The surface we are looking at belongs to a bacteriophage protein: an exposed strand and the loops around it. A 64-residue minibinder covers it, pairing its second strand with the target's strand and laying its second helix alongside.

Here is the target: MSQFIGTSMPRGFAGEITRGFFDFTTEVHKNNGTVTAFGVPVKLDGQTVAATTANTDAVYGFAVREYGQVDAAGVQKADILTVLRRGYMVVKTAGGTPALGGTVYLKTDGTITADKGTNTAIPGCTFMGAADASGLVEIAFNI

And here is the starting binder: GWRDLVFKEGGRTKVSRIREENLKEFSREDLIRAFAVTLRYLDPRSREEFRRALEEMLREKDER

Folding the sequences together gives this model.
């Protein structure tokens, strides 16, 4: 059954690496306990990683989707996680209209948007196309 | 420093790595779970190489 006819195609799951045939770099890190979702930006917090909470945070990478055990709500509870440092991934935008080549911005609450406004560009990070109906979109990071 | 697992696939380079401090800190079970995240994105040959490299890394960890 074709479900991809329309103005956007489903993007899969937040945190999914999308171009497994291309170069990528992942790193295994300790979660300081604040990273509770996949496909979200993270920052360094000493020897751990943490969720971004402000547009002044330096994005270190993105949390990769784990297909193992999560709670019933799908919330990541692991003390250890995998971070994408280079590659392509599905993320969830918190607004705007992503388009191919568009800049990925970090909002004042640490979430991702296509809207420039007062948000901060994430260096080396661009959208690879339009978001689907759920706000999922592919990004390229440090390629 | 870092412990790197490097895979060459058709002219592409894929890396998964961990700081040595974290390698010491995490249990075998946690390390297997975390590195398995990357395994699903490798071709079959690289998956086998990954498993061997991971087993060696875990064996070295157990010997310390």
């Amino acid at each position: 059954m074709s479900q991809f006819i329309g103005t956007s195609m489903p993007r899969g799951f937040a945190g999914e690496i999308t171009r497994g045939f291309f170069d990528f770099t992942t790193e295994v890190h300790k979660n300081n306990g604040t990273v509770t979702a996949f496909g979200v930006p993270v920052k360094l917090d000493g020897q751990t990683v943490a969720a971004t909470t402000a547009n002044t945070d330096a994005v270190y990478g993105f949390a990769v989707r784990e297909y193992g055990q999560v709670d019933a709500a799908g919330v990541q509870k692991a003390d250890i996680l995998t971070v994408l440092r280079r590659g392509y991934m599905v993320v969830k935008t918190a607004g705007g209209t992503p388009a191919l080549g568009g800049t990925v911005y970090l909002k004042t609450d640490g979430t991702i948007t296509a809207d420039k406004g007062t948000n901060t560009a994430i260096p080396g990070c661009t959208f690879m196309g339009a978001a689907d109906a759920s706000g999922l979109v592919e990004i390229a990071f440090n390629i | 420093g870092w412990r790197d697992l490097v895979f060459k696939e058709g002219g592409r380079t894929k890396v998964s790595r961990i700081r040595e401090e974290n390698l010491k800190e995490f249990s075998r079970e946690d390390l297997i779970r975390a590195f398995a995240v990357t395994l699903r994105y490798l071709d079959p040959r690289s998956r086998e190489e990954f498993r061997r490299a991971l087993e060696e890394m875990l064996r070295e960890k157990d010997e310390r």

All structures and binding effects are model predictions, and experiments might show otherwise. Each candidate is built on, and compared with, the best design so far, which we call the template. Substituted residues are always the binder's, and their contact partners the target's.

## Candidate 1

We begin on the pairing strand with Lys14Phe + Ser16Asn + Arg17His. Lys14 touches target Gly20 and Phe24, Ser16 hydrogen-bonds to Thr26, and Arg17 combines backbone pairing with a salt bridge to Glu27. Predicted affinity falls sharply, and the binder cannot be placed reliably. Disrupted polar contacts may be responsible, but we cannot single out one substitution.

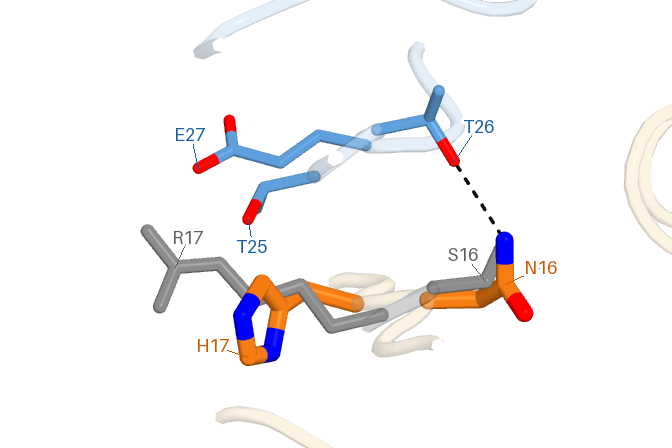
Arg17His and Ser16Asn near target Thr25, Thr26 and Glu27, with old side chains gray, new ones orange and target residues blue. In every panel, a dashed line is a polar contact in that particular model; a bond that most other predictions lack is treated as absent in the text.

## Candidate 2

Thr13Ala changes a strand residue whose backbone hydrogen-bonds to target Asp23 and Phe24. Predicted binding is essentially unchanged. Alanine keeps both bonds, which suggests the threonine side chain is dispensable.

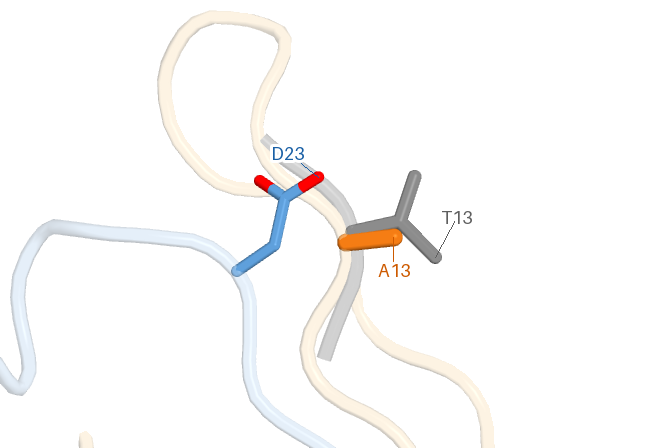
Thr13Ala beside target Asp23.

## Candidate 3

Next door, Lys14Val replaces the lysine that bonds to the backbone of target Gly20 and rests on Phe24. The predicted effect is positive, and this becomes the template. Valine still meets Phe24, while binder Arg12 takes over the Gly20 bond and reaches Phe21. Binder Arg19 loses its bond to Gln47. A branched, strand-favoring hydrophobe plausibly suits this spot beside an aromatic ring.

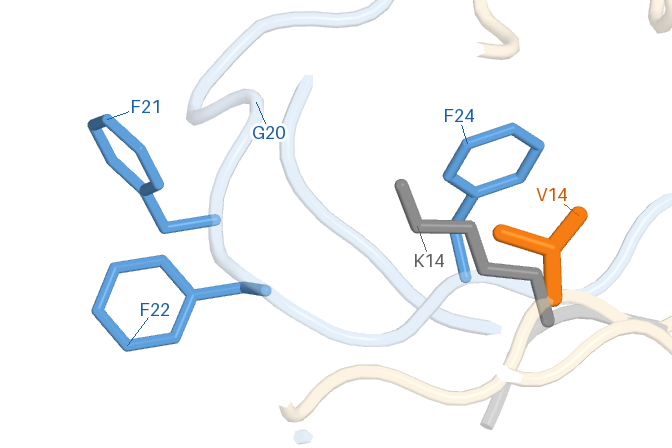
Lys14Val with target Gly20, Phe21, Phe22 and Phe24.

## Candidate 4

On the second helix, Val37Lys alters a residue lying against target Val64, Glu66 and Thr82. Predicted binding is reduced. Lysine forms a salt bridge with Glu66 but leaves Val64, so the charge pair apparently cannot repay the lost nonpolar contact.

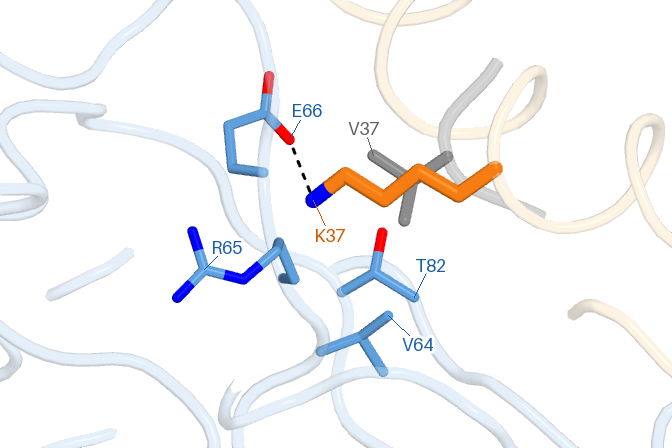
Val37Lys among target Val64, Arg65, Glu66 and Thr82.

## Candidate 5

Glu56Arg reverses a charge on the third helix, at a position with no lasting target contact. Predicted affinity stays about level. Arginine finds no partner either, which probably explains it, although binder Arg19 regains its bond to Gln47.

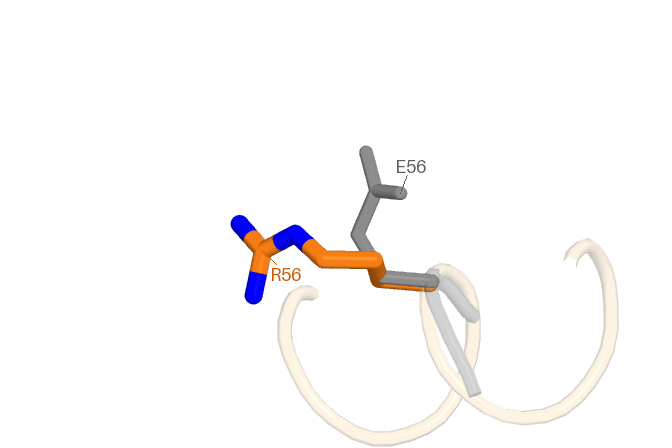
Glu56Arg, with no target residue close enough to draw.

## Candidate 6

Phe35Leu replaces a ring on the second helix that leans on target Val28. The predicted effect is negative. Leucine still touches Val28, and binder Arg33 even gains bonds to Glu66 and Ile80, so the contacts offer no explanation. Perhaps the larger ring fills the space better.

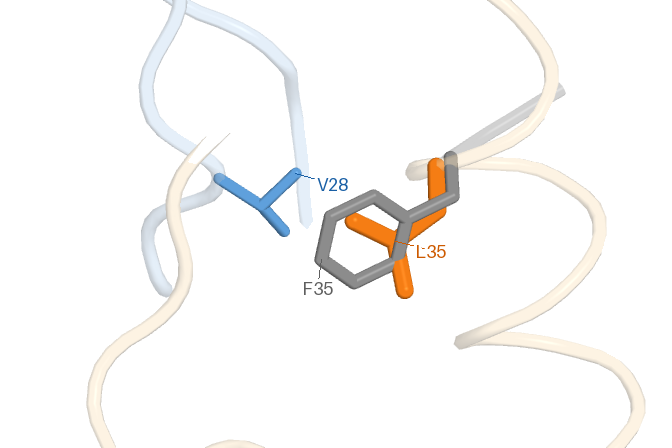
Phe35Leu against target Val28.

## Candidate 7

On the first helix we have Glu21Tyr, where glutamate only grazes target Gln47. Predicted binding hardly moves. Tyrosine settles against Gln47, but this peripheral contact seems worth little, and the template stays.

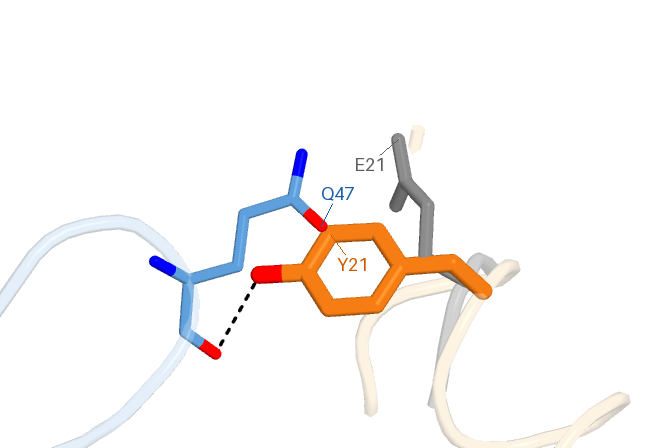
Glu21Tyr next to target Gln47.

## Candidate 8

Now consider Ile18Leu + Phe26Leu + Tyr41Thr. Ile18 covers target Val28, and Phe26 lies on Lys30, Asp79 and Ile80. Tyr41 touches Ile17 and Phe24 and hydrogen-bonds to the Ile17 backbone. Predicted binding is greatly reduced. Leu18 keeps Val28, but Leu26 retains only Ile80, and Thr41 loses the hydrogen bond. Shrinking both aromatics probably thins the interface, though the effects cannot be separated.

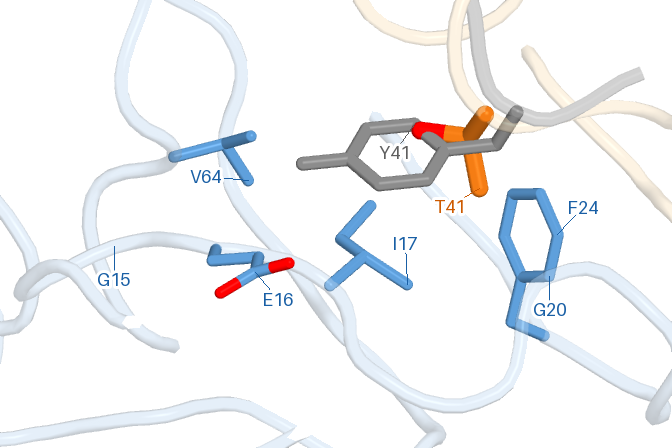
Tyr41Thr with target residues including Ile17, Gly20 and Phe24.

## Candidate 9

Arg33His changes a second-helix residue resting against target Gln69. The predicted effect is roughly neutral. Histidine keeps that contact, which apparently does not require arginine's length or charge.

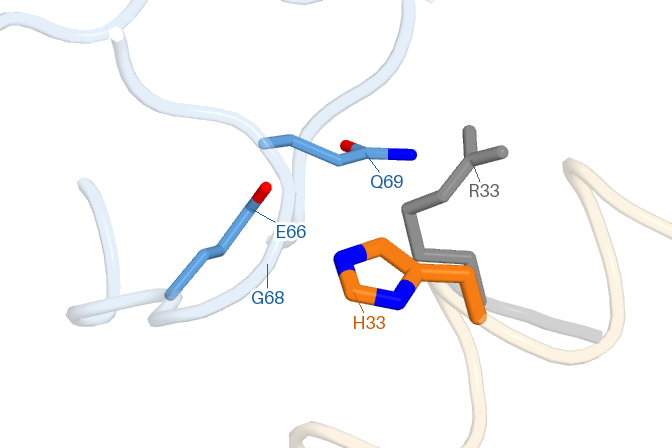
Arg33His near target Glu66, Gly68 and Gln69.

## Candidate 10

Tyr41Phe removes just the hydroxyl, the group that bonds to the backbone of target Ile17. Predicted affinity falls. The ring still sits on Ile17 and Phe24, but the bond is gone, and binder Arg12 no longer presses against Gly20. The hydroxyl probably matters because it satisfies a backbone polar group in largely nonpolar surroundings.

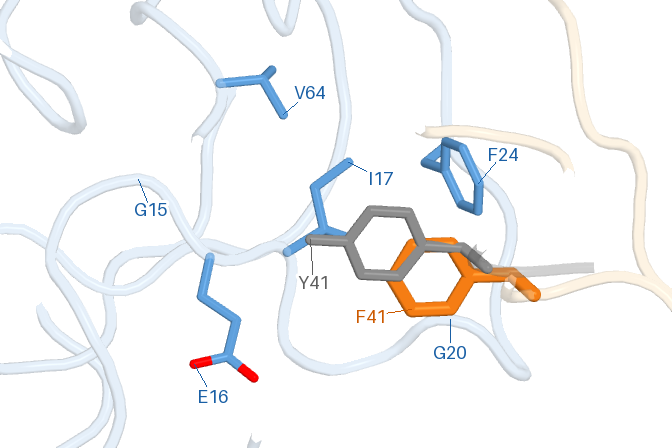
Tyr41Phe beside target Ile17, Gly20 and Phe24.

## Candidate 11

In Val14Ile + Val37His + Thr38Asn, Val14 and Thr38 start out on target Phe24, with Thr38 also bonding to Thr26, while Val37 meets Val64, Glu66 and Thr82. Here the predicted effect is negative. Ile14 stays on Phe24, His37 trades Glu66 for a hydrogen bond to Thr26, and Asn38 loses its Thr26 bond and scarcely reaches Phe24. Larger polar groups may fit this helix face poorly, although no substitution is isolated.

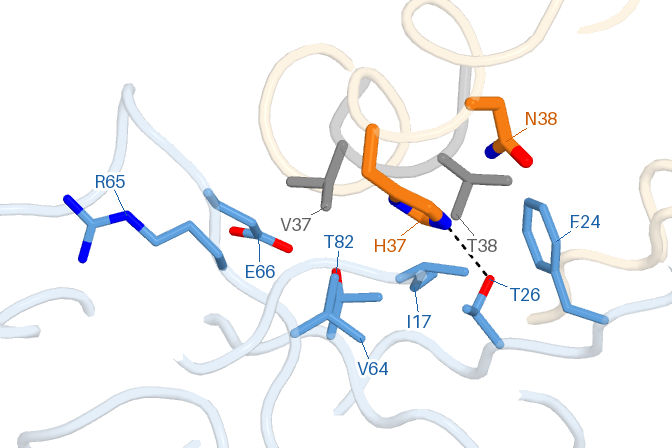
Val37His and Thr38Asn with target Phe24, Thr26, Val64, Glu66 and Thr82.

## Candidate 12

Next comes Val15Thr + Ala34Pro + Thr38Val. Val15 pairs with the target strand and touches Thr25. Ala34 sits on Val28 and Ile80, its backbone bonded to Thr82, and Thr38 contacts Phe24 and bonds to Thr26. Predicted affinity rises, and all three enter the template.

Thr15 preserves its predecessor's contacts, and so does Pro34, which adds Leu81. Val38 keeps Phe24 without the Thr26 bond. Elsewhere, binder Arg33 gains a salt bridge to Glu66, and binder Val37 leaves Thr82. Snugger nonpolar packing is a plausible reason, but the credit belongs to the set.

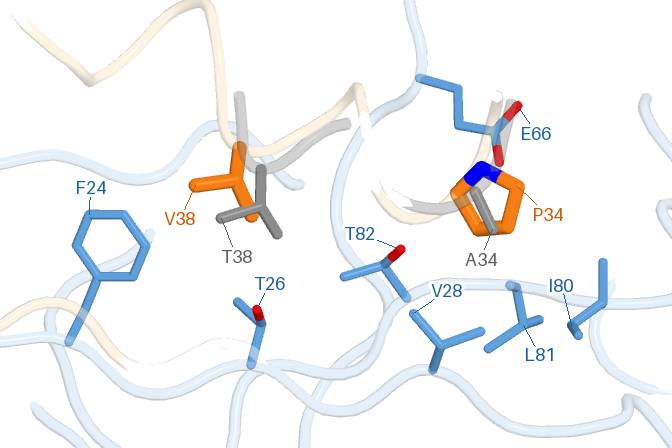
Ala34Pro and Thr38Val with target Phe24, Thr26, Val28, Ile80, Leu81 and Thr82.

## Candidate 13

Asp4Arg + Asn22Thr combines a first-strand position without stable target contact and a first-helix position that brushes Val28, His29, Lys30 and Gln47. Predicted binding is improved, and we carry both forward. Arg4 has no steady partner, and Thr22 only skims Val28, Lys30, Gln47 and Ile80, so the contacts leave this gain unexplained.

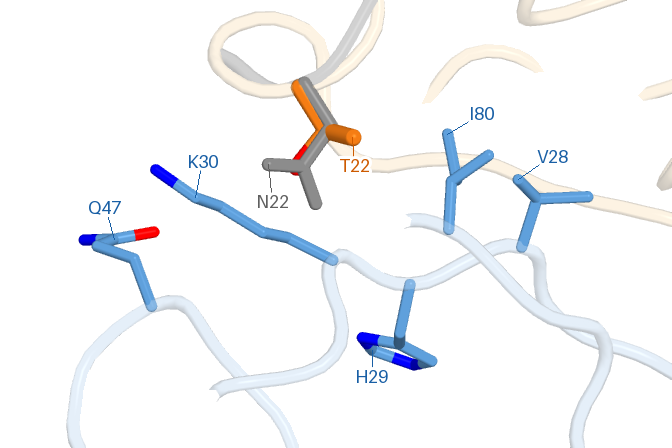
Asn22Thr near target Val28, His29, Lys30, Gln47 and Ile80.

## Candidate 14

Back on the pairing strand, Arg19Val replaces an arginine that, in this template, hydrogen-bonds to target Gln47. The predicted effect is strongly negative, with no dependable binding arrangement. That bond alone is an unlikely cause, since it disappears in candidate 3 and returns without benefit in candidate 5. Arginine's length or charge may matter in another way.

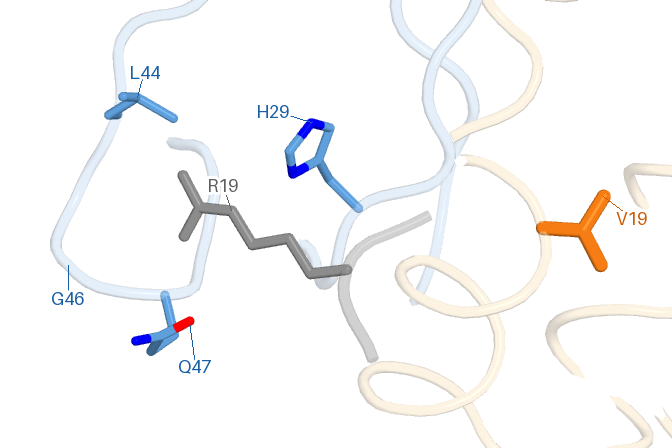
Arg19Val laid onto the earlier design's pose, near target His29, Leu44, Gly46 and Gln47.

## Candidate 15

Take Trp2Lys + Arg12Tyr + Thr13Tyr. Trp2 lies on target Glu27, Arg12 runs along the loop from Gly20 to Asp23, and the Thr13 backbone bonds to Asp23 and Phe24. Predicted affinity falls steeply, and the binder's placement becomes uncertain. Losing the tryptophan or arginine contacts could be responsible, as could added bulk at position 13.

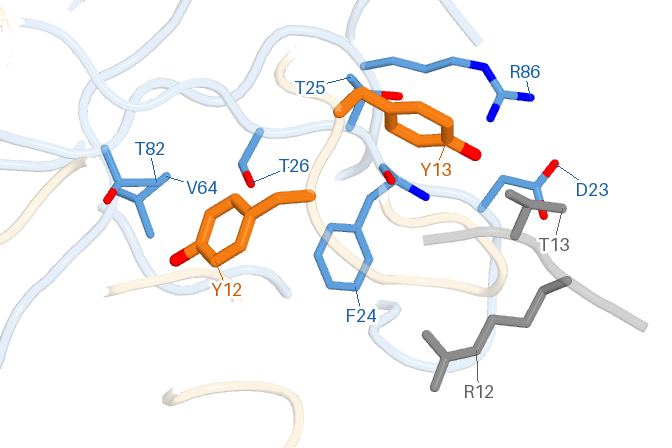
Arg12Tyr and Thr13Tyr laid onto the earlier design's pose, with target residues including Asp23, Phe24 and Thr25.

## Candidate 16

Leu5Ile + Ala36Gly + Asp43Ser changes the first strand, the second helix and a loop, all at positions without persistent target contact. Predicted binding is about the same. The replacements do not engage the target either, presumably explaining the tolerance.

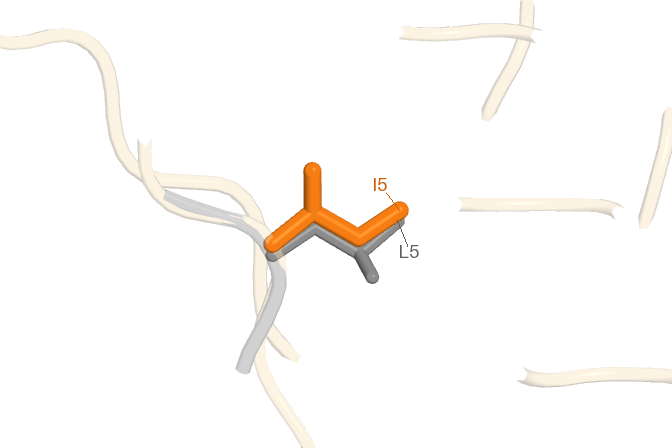
Leu5Ile, with no target residue near enough to show.

## Candidate 17

Asp30Ala trims a second-helix residue in faint contact with target Ile80. We see no clear change in predicted affinity. Alanine touches Ile80 just as lightly, suggesting the carboxylate contributes little.

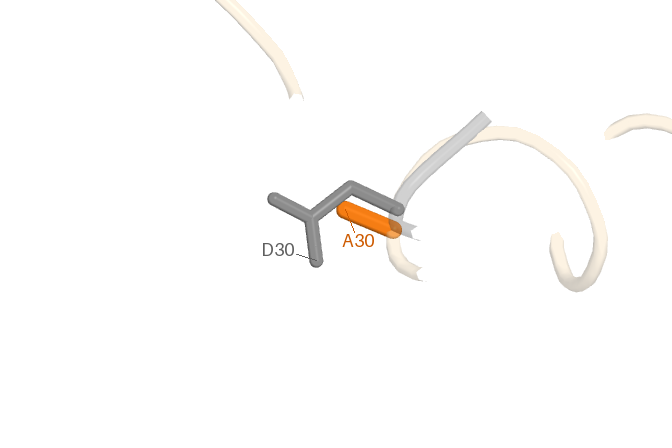
Asp30Ala, with no target residue within drawing range.

## What the predictions favor

The best design is candidate 13, carrying Asp4Arg + Lys14Val + Val15Thr + Asn22Thr + Ala34Pro + Thr38Val. Its predicted binding is greatly improved over the start, and its interface is modelled with confidence.

Here is its sequence: GWRRLVFKEGGRTVTSRIREETLKEFSREDLIRPFAVVLRYLDPRSREEFRRALEEMLREKDER

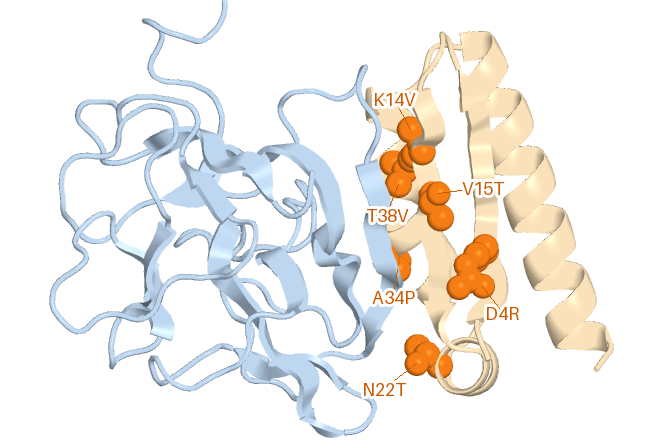
The whole final complex, target pale blue and binder pale orange, with side chains that differ from the start as orange spheres.

The predictions favor a binder strand whose backbone, at positions 13, 15 and 17, pairs with target Phe24, Thr26 and Val28, with valine preferred to lysine at 14. Binder Arg19 is worth keeping. So, probably, are Trp2, Arg12, Ser16, Arg17 and Phe26, although these are changed only in groups.

On the second helix, the predictions favor compact nonpolar residues at 34, 37 and 38, facing target Phe24, Val28, Val64 and Ile80. They also favor phenylalanine at 35 against Val28, and tyrosine at 41, whose hydroxyl reaches the Ile17 backbone.

They argue against shrinking those aromatics or putting larger polar residues at 37 and 38. Extra peripheral contact need not help, and a new salt bridge can accompany weaker predicted binding when nonpolar packing is lost.